How can a small protein grip a surface that mixes oily side chains with charged ones? This site on the DNA repair protein RecO offers leucine, proline and phenylalanine, bordered by arginines and an aspartate. A binder must cover the nonpolar groups without leaving the charges stranded, cut off from both water and partners.

Target sequence: MQLTDTALILSALPHGETGAVVRVLTADHGLRAGFVAGGRGRTLRPVLQPGNRVAVSLRGRAASQLPSMTLELLQSRALLAFDPTSAAALDWLTRLTAATLPEADAHPALFTALDGVLNAMDGPIAGWAMGIPRYELLLLTELGFGLDLTTCALTGVREGLAFVSPNSGRAVSAAAVAGTDYRDKLLPLPAFLLTGGSATTDQLGAALRLTAHFLPRLPGLPDQKMRERVLRDLASGG

Starting design, a helical minibinder of 74 residues: HSERYRRAMKFAQKILEKFIKLKNEEQKEEIKKELRELWKLHPEVGEKNIKFFREMNDDFEEELKELLEELRGQ

Predicted structure:
Amino acid sequence: MQLTDTALILSALPHGETGAVVRVLTADHGLRAGFVAGGRGRTLRPVLQPGNRVAVSLRGRAASQLPSMTLELLQSRALLAFDPTSAAALDWLTRLTAATLPEADAHPALFTALDGVLNAMDGPIAGWAMGIPRYELLLLTELGFGLDLTTCALTGVREGLAFVSPNSGRAVSAAAVAGTDYRDKLLPLPAFLLTGGSATTDQLGAALRLTAHFLPRLPGLPDQKMRERVLRDLASGG
Amino acid sequence: HSERYRRAMKFAQKILEKFIKLKNEEQKEEIKKELRELWKLHPEVGEKNIKFFREMNDDFEEELKELLEELRGQ
């Protein structure tokens, strides 16, 4: 197997005396793991930090063997870890991806979304925090554990979708439940999750609660301590 | 985060780029000089940068430990 791509570092774990097993999200070839010779040495240790964008080459003779990986740094994001909130978000998003995404299947939308959130983290939290529930929703959808947000489960309309059933994950229009007690049993669906754009503090909170409800459906979901840290920091800032 | 913090983070990024390319003792001395300048601009960012570099390069770790102790004593 021989492959080259742009990728984001998700994790680097010790292997042998001086090497590392590195997991990356590639732009066009999905999640990949490889052995990096000297990956814990002084030359490569700063390159292998989570969030960094790299050019990767994978080389291996047998599909069942861990390929050899070489890397060239394209963009360092190591300094995101200097701010505790950005560090927590970076840790959460990279660990979530590495723990839940199966190898090999292409996920270019996830690459674009993750790269975009990490790019925005140079700025204020208000400008990037909405990327967290959007990434989580995309991950759920790409893995087949997603919500069905295309039409209202009760009426079939495509417009005015404002809620999600916590049981089924299907969208429900505001009109279909207006004035009913059933509305109180539904999770709010903020519009920015469907159409993009900005989010108010209340909308962001609702989005984070919505995705938190569905995240446990993912096999291998990691602990959420760093996600909780980001949420606490959002509440304090806001 | 203040404008001073944002300036310090941009400076820290430039130092990091030099650190990643570090090959010799002359470059170590230049990096230490720039870390002293960063510390003057923003001690908290400077401290974090030095600690990060100590974690990343075993051959530079002891010199950076000494630098950190020097700067904390000012």
């Amino acid at each position: 197997m021989q492959l080259t791509d742009t990728a984001l570092i998700l994790s680097a774990l010790p292997h042998g005396e001086t090497g590392a097993v590195v997991r990356v999200l590639t732009a066009d070839h999905g999640l990949r793991a490889g052995f990096v010779a000297g990956g814990r040495g002084r030359t490569l240790r700063p390159v292998l930090q989570p969030g960094n964008r790299v050019a990767v080459s994978l080389r291996g003779r047998a599909a069942s063997q861990l390929p050899s990986m070489t890397l060239e740094l394209l963009q360092s994001r190591a300094l995101l870890a200097f701010d505790p909130t950005s560090a927590a978000a970076l840790d959460w998003l990279t660990r979530l991806t590495a723990a839940t995404l199966p190898e090999a299947d292409a996920h270019p939308a996830l690459f674009t979304a993750l790269d975009g959130v990490l790019n925005a983290m140079d700025g204020p939290i208000a400008g990037w925090a909405m990327g967290i529930p959007r990434y989580e929703l995309l991950l759920l959808t790409e893995l087949g554990f997603g919500l069905d947000l295309t039409t209202c489960a009760l009426t079939g309309v495509r417009e005015g979708l404002a809620f999600v059933s916590p049981n089924s994950g299907r969208a429900v229009s505001a009109a279909a439940v207006a004035g009913t007690d059933y509305r109180d049993k539904l999770l709010p669906l903020p519009a920015f999750l469907l159409t993009g754009g900005s989010a108010t503090t209340d909308q962001l909170g609702a989005a984070l609660r919505l995705t938190a409800h569905f995240l446990p459906r993912l096999p291998g979901l990691p602990d959420q301590k760093m996600r909780e840290r980001v949420l606490r920091d959002l509440a304090s800032g806001g | 985060h203040s404008e001073r913090y944002r300036r310090a983070m941009k400076f820290a990024q430039k130092i990091l780029e030099k650190f990643i390319k570090l090959k010799n003792e002359e470059q170590k001395e230049e990096i230490k000089k720039e870390l002293r300048e960063l510390w003057k601009l923003h001690p908290e960012v400077g401290e974090k940068n030095i600690k990060f570099f100590r974690e990343m390069n075993d051959d530079f770790e002891e010199e950076l430990k000494e630098l950190l102790e020097e700067l904390r004593g000012q």

Every structure and binding effect here comes from computation rather than experiment. Mutations are always in the binder, and each is made on the running best, initially the starting design.

## Trial 1: Y5M

Binder Tyr5, in helix 1, only grazes target Asp83. If we introduce Y5M, does predicted binding go down?

Result: Yes, it drops sharply. Met5 makes no lasting contact with the target. So faint an original contact hardly explains the loss, though the aromatic ring may help support this end of the interface.

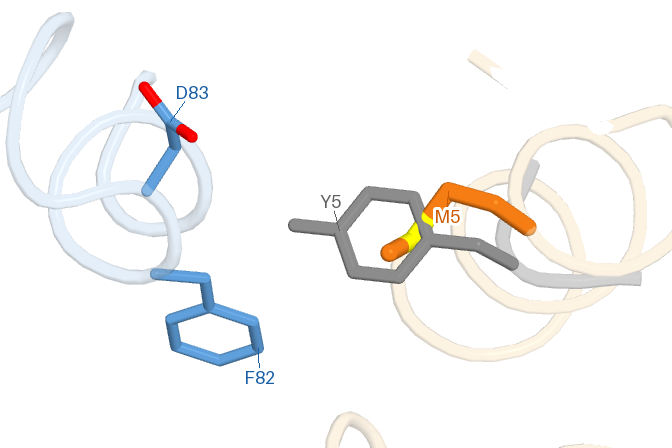
Y5M near target Phe82 and Asp83, with the old side chain in gray, the new one in orange and target residues in blue. In every panel, a dashed line is a polar contact in that particular model; a bond that most other predictions lack is treated as absent in the text.

## Trial 2: L16H

Binder Leu16, in helix 1, rests against target Leu79. Would ordering L16H be expected to give us a better binder?

Result: No, a worse one. His16 still meets Leu79, and binder Gln13 gains a hydrogen bond to the backbone of target Ser76, but binder Met9 loses target Phe82. A polar ring is probably a poor partner for leucine.

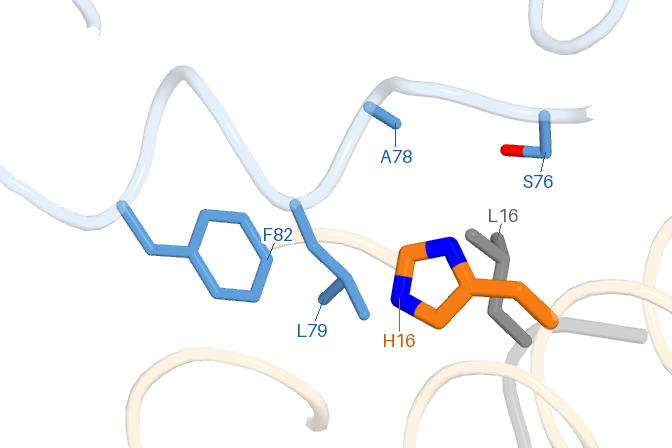
L16H with target Ser76, Ala78, Leu79 and Phe82.

## Trial 3: Q13K

Binder Gln13, a helical turn earlier, also lies against target Leu79. Evaluate Q13K: is the prediction better, worse or equivalent?

Result: Worse. Lys13 keeps the contact, so the contacts alone give no explanation. A positive charge may be costly beside this nonpolar side chain.

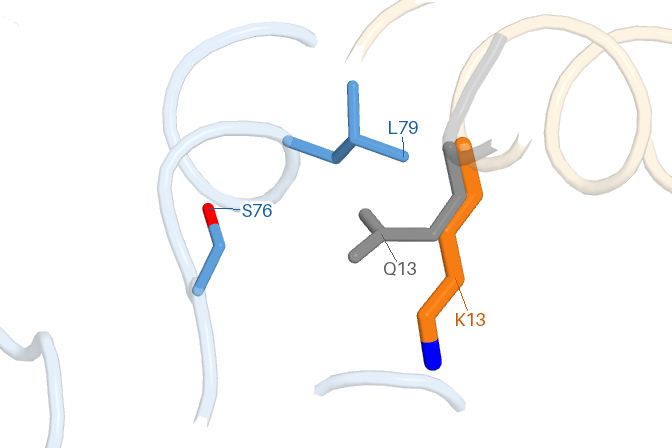
Q13K with target Ser76 and Leu79.

## Trial 4: M56Q

Binder Met56, in helix 3, touches target Arg45, Pro46 and Gln49. Is the M56Q variant predicted to be a poorer binder than the running best?

Result: Yes, a poorer binder. Gln56 retains Arg45 and Pro46 but loses Gln49. Although similar in length to methionine, glutamine ends in a polar amide, which likely settles less well here.

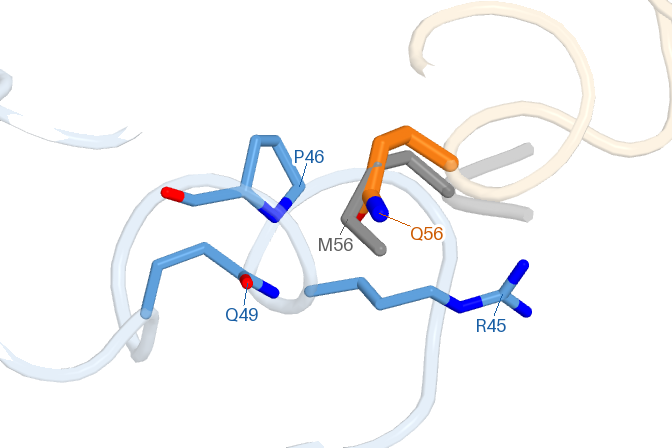
M56Q with target Arg45, Pro46 and Gln49.

## Trial 5: Y5W

We return to binder Tyr5 and its faint contact with target Asp83. Does Y5W lower predicted binding?

Result: No, it goes up, and Y5W joins the running best. Trp5 lies against target Phe82. Its larger ring system seems to reach a nonpolar surface that neither tyrosine nor methionine engages.

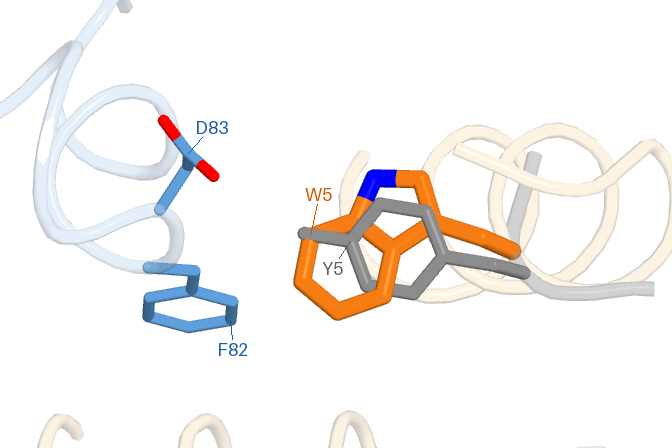
Y5W with target Phe82 and Asp83.

## Trial 6: N57Y

Binder Asn57, in the loop between helices 3 and 4, leans on target Arg42. Should we expect a better binder from ordering N57Y?

Result: No, a much worse one. Tyr57 keeps that contact and even adds a hydrogen bond to Arg42, so the contacts do not account for the drop. Asparagine readily adopts backbone angles needed in tight turns, and tyrosine may strain this loop.

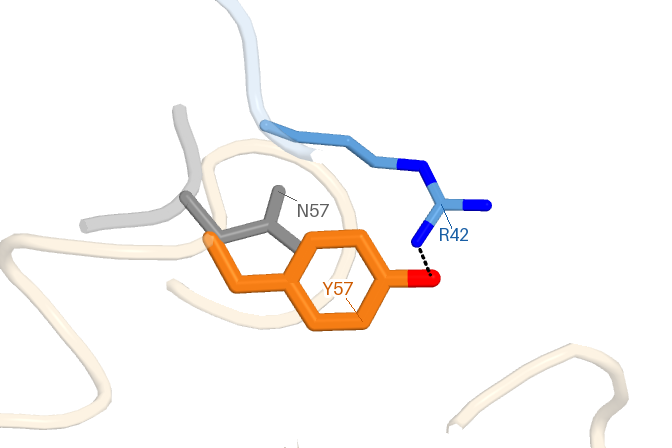
N57Y with target Arg42.

## Trial 7: H1K

In the running best, the binder's first residue, His1, hydrogen-bonds to target Asp83. Is H1K predicted to be better, worse or equivalent?

Result: Equivalent, so His1 stays. Lys1 sits against Asp83 and forms a salt bridge with it. At a chain end, where water probably competes, trading one polar interaction for another may gain little.

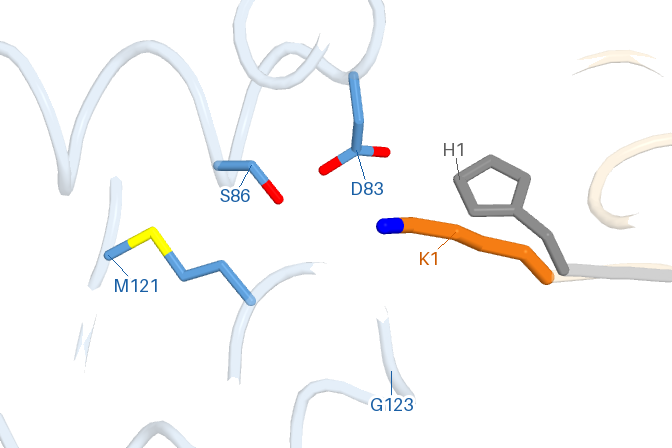
H1K with target Asp83, Ser86, Met121 and Gly123.

## Trial 8: M56V

Binder Met56 still spans target Arg45, Pro46 and Gln49. Is the M56V variant modelled as a poorer binder than the running best?

Result: Yes, far poorer. Like glutamine, Val56 holds Arg45 and Pro46 but misses Gln49. Valine is short, and its branching suits helices poorly. Together, the variants suggest that this position needs both reach and nonpolar character.

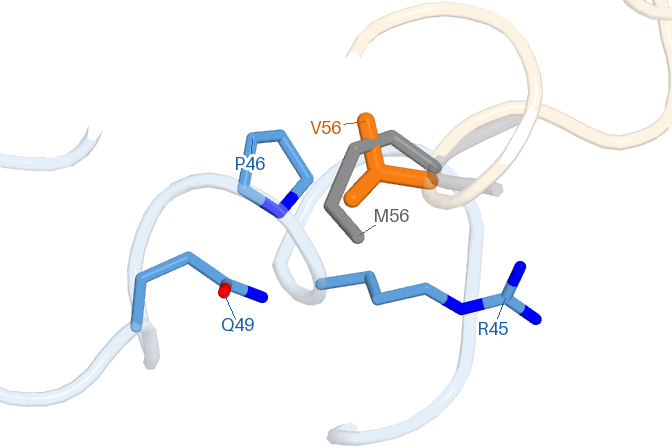
M56V with target Arg45, Pro46 and Gln49.

## Trial 9: V45N

Binder Val45, in helix 3, sits against target Phe82 in the running best. If we introduce V45N, does computed binding fall?

Result: Yes, steeply. Asn45 has no stable contact with the target, and binder Met9 also slips off Phe82. A polar amide probably disrupts the hydrophobic cluster around that ring.

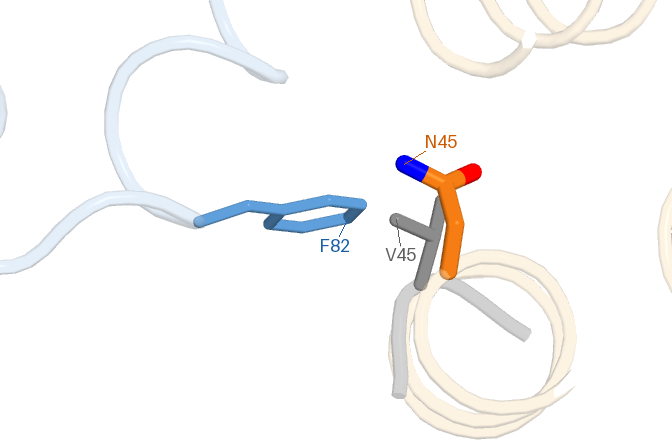
V45N with target Phe82.

## Trial 10: F52L

Binder Phe52, in helix 3, stretches across target Gln49, Ala78 and Phe82. Would ordering F52L give us a better predicted binder?

Result: No, a worse one. Leu52 reaches only Phe82, and binder Met56 loses target Arg45. Leucine is nonpolar too, but apparently too small to cover what the broad ring does.

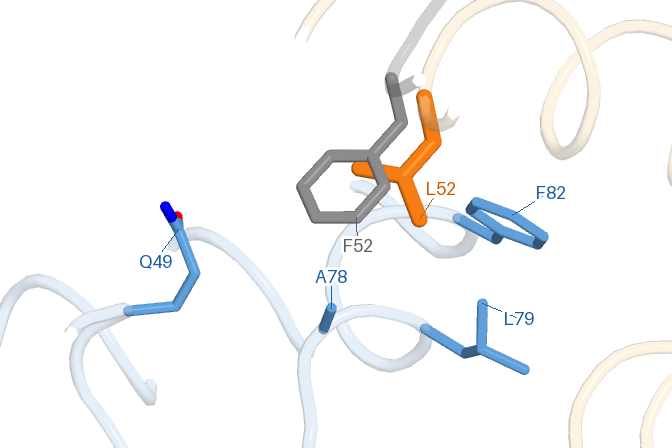
F52L with target Gln49, Ala78, Leu79 and Phe82.

## Trial 11: N49L

Binder Asn49, in helix 3, touches target Phe82. Evaluate N49L: is the computed outcome better, worse or equivalent?

Result: Better, and the running best now carries Y5W/N49L. Leu49 keeps the Phe82 contact, while binder Lys48 loses its hydrogen bond to the Phe82 backbone. A nonpolar, helix-friendly side chain beside the ring seems to outweigh that loss.

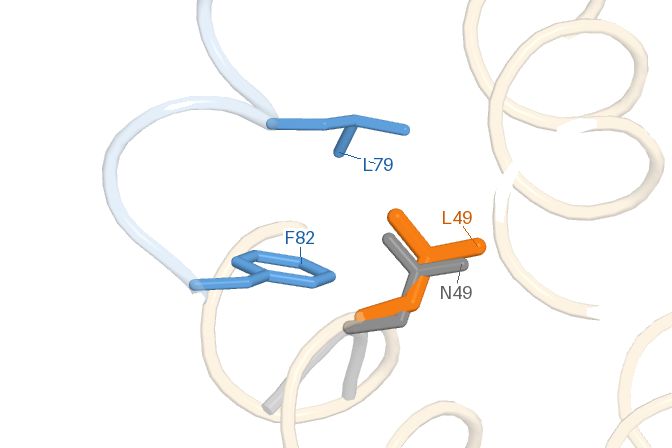
N49L with target Leu79 and Phe82.

## Trial 12: K48I

Next door, binder Lys48 still lies along target Phe82. Is the K48I variant expected to bind more poorly than the running best?

Result: Yes, more poorly. Ile48 touches Phe82, but binder Val45 no longer does. Lysine's flexible stem may fit beside the ring where branched isoleucine disturbs a neighbor.

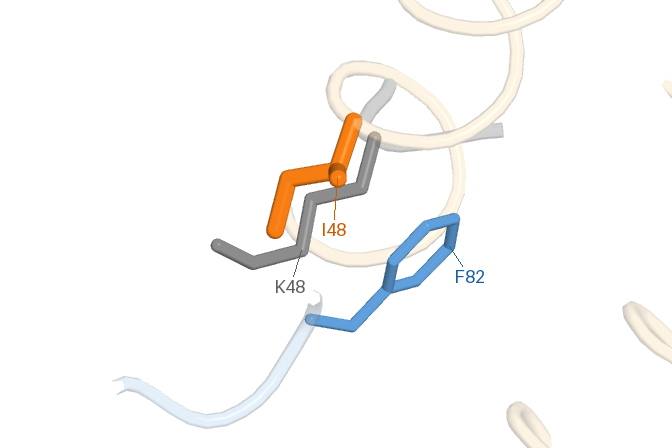
K48I with target Phe82.

## Trial 13: E25D

Binder Glu25, in helix 2, makes no persistent contact with the target. Does E25D send predicted binding down?

Result: No, it holds steady, and Glu25 stays. Asp25 is likewise out of contact. Shortening a side chain away from the interface while keeping its charge probably changes little.

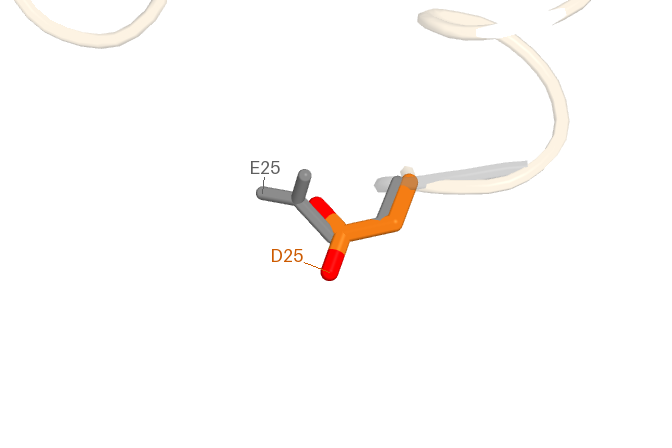
E25D, with no target residue close enough to be drawn.

## Trial 14: E55R

Binder Glu55, in helix 3, hydrogen-bonds through its backbone to target Arg45. Would ordering E55R be expected to improve on the running best?

Result: No, it gives an equivalent binder and is not kept. Arg55 makes the same bond. Because the backbone supplies it, even reversing the side chain's charge seems to matter little.

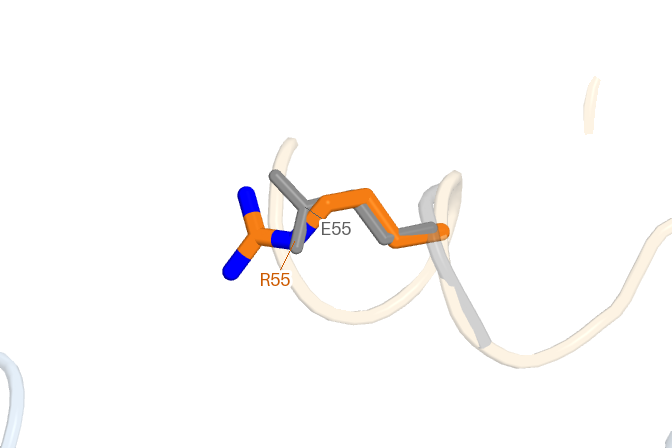
E55R, with no target residue near enough to appear.

## Trial 15: R54M

Binder Arg54, also in helix 3, does not engage the target. Is the prediction for R54M better, worse or equivalent?

Result: Equivalent, so Arg54 stays. Met54 finds no partner either, and a nonpolar side chain presumably helps little without a surface to cover.

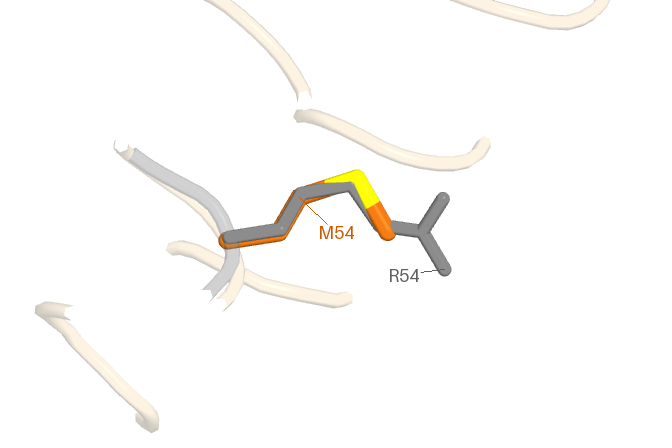
R54M, with no target residue within drawing range.

## Trial 16: Q13F

In the running best, binder Gln13 touches target Leu79 and hydrogen-bonds to the backbone of target Ser76. Is the Q13F variant a poorer predicted binder?

Result: No, an equivalent one, and Gln13 is retained. Phe13 keeps Leu79 but gives up the hydrogen bond. Binder Leu49 and Phe52 now reach Leu79 and binder His1 settles against target Asp83, while binder Ile20 loses target Leu73. These shifts may cancel. With glutamine and phenylalanine both accepted, charge remains a plausible reason for lysine's poorer showing.

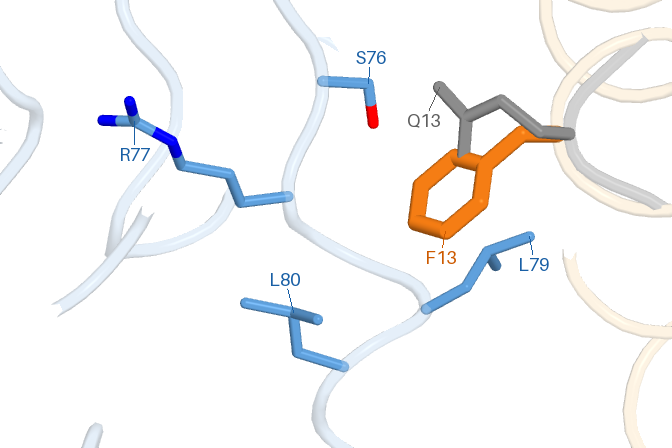
Q13F with target Ser76, Arg77, Leu79 and Leu80.

## Trial 17: D58R

Binder Asp58, in helix 4, forms a salt bridge with target Arg45. If we introduce D58R, does predicted binding go down?

Result: No, it holds steady, and Asp58 stays. Arg58 loses the bridge and makes no lasting contact in its place. The pair may be exposed enough to water that it contributes little.

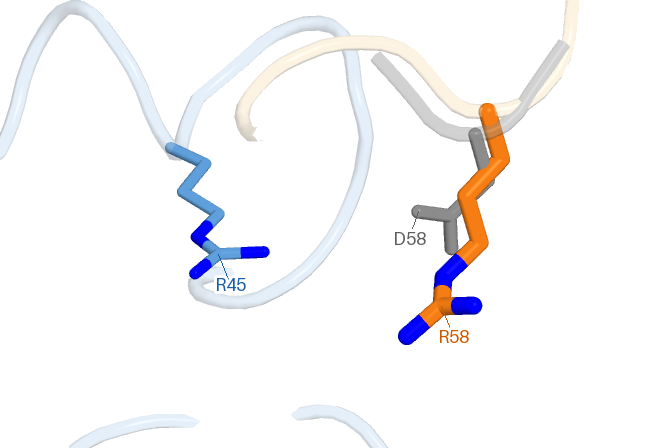
D58R with target Arg45.

## What this target wants

The best design overall is Y5W/N49L, predicted to bind far better than the start, with a confidently modelled interface.

Final sequence: HSERWRRAMKFAQKILEKFIKLKNEEQKEEIKKELRELWKLHPEVGEKLIKFFREMNDDFEEELKELLEELRGQ

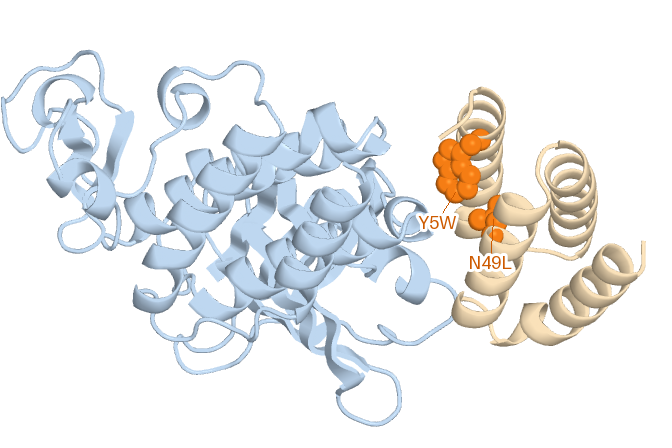
The final complex, with the target in pale blue, the binder in pale orange and the side chains that differ from the start as orange spheres.

The predictions favor a close-fitting, largely nonpolar cover over target Phe82 and Leu79. Around Phe82, they prefer a large aromatic at binder position 5, valine over asparagine at 45, leucine at 49, a broad ring at 52 and flexible lysine at 48. Against Leu79, they prefer leucine at 16 and an uncharged residue at 13. Toward target Pro46 and Gln49, position 56 does best with long, nonpolar methionine. Binder Met9, Phe19 and Ile20 extend the nonpolar surface, but are not varied here.

The polar rim appears more forgiving, with substitutions at binder positions 1, 55 and 58 leaving predicted binding about the same. Loop position 57 is an exception, favoring asparagine over tyrosine. Binder Asp59's salt bridge to target Arg42 remains untested.

The predictions argue against adding polar groups to the hydrophobic center, shrinking the side chains that span it, or placing branched isoleucine at 48. They also give no reason to value an extra hydrogen bond or salt bridge above a good fit.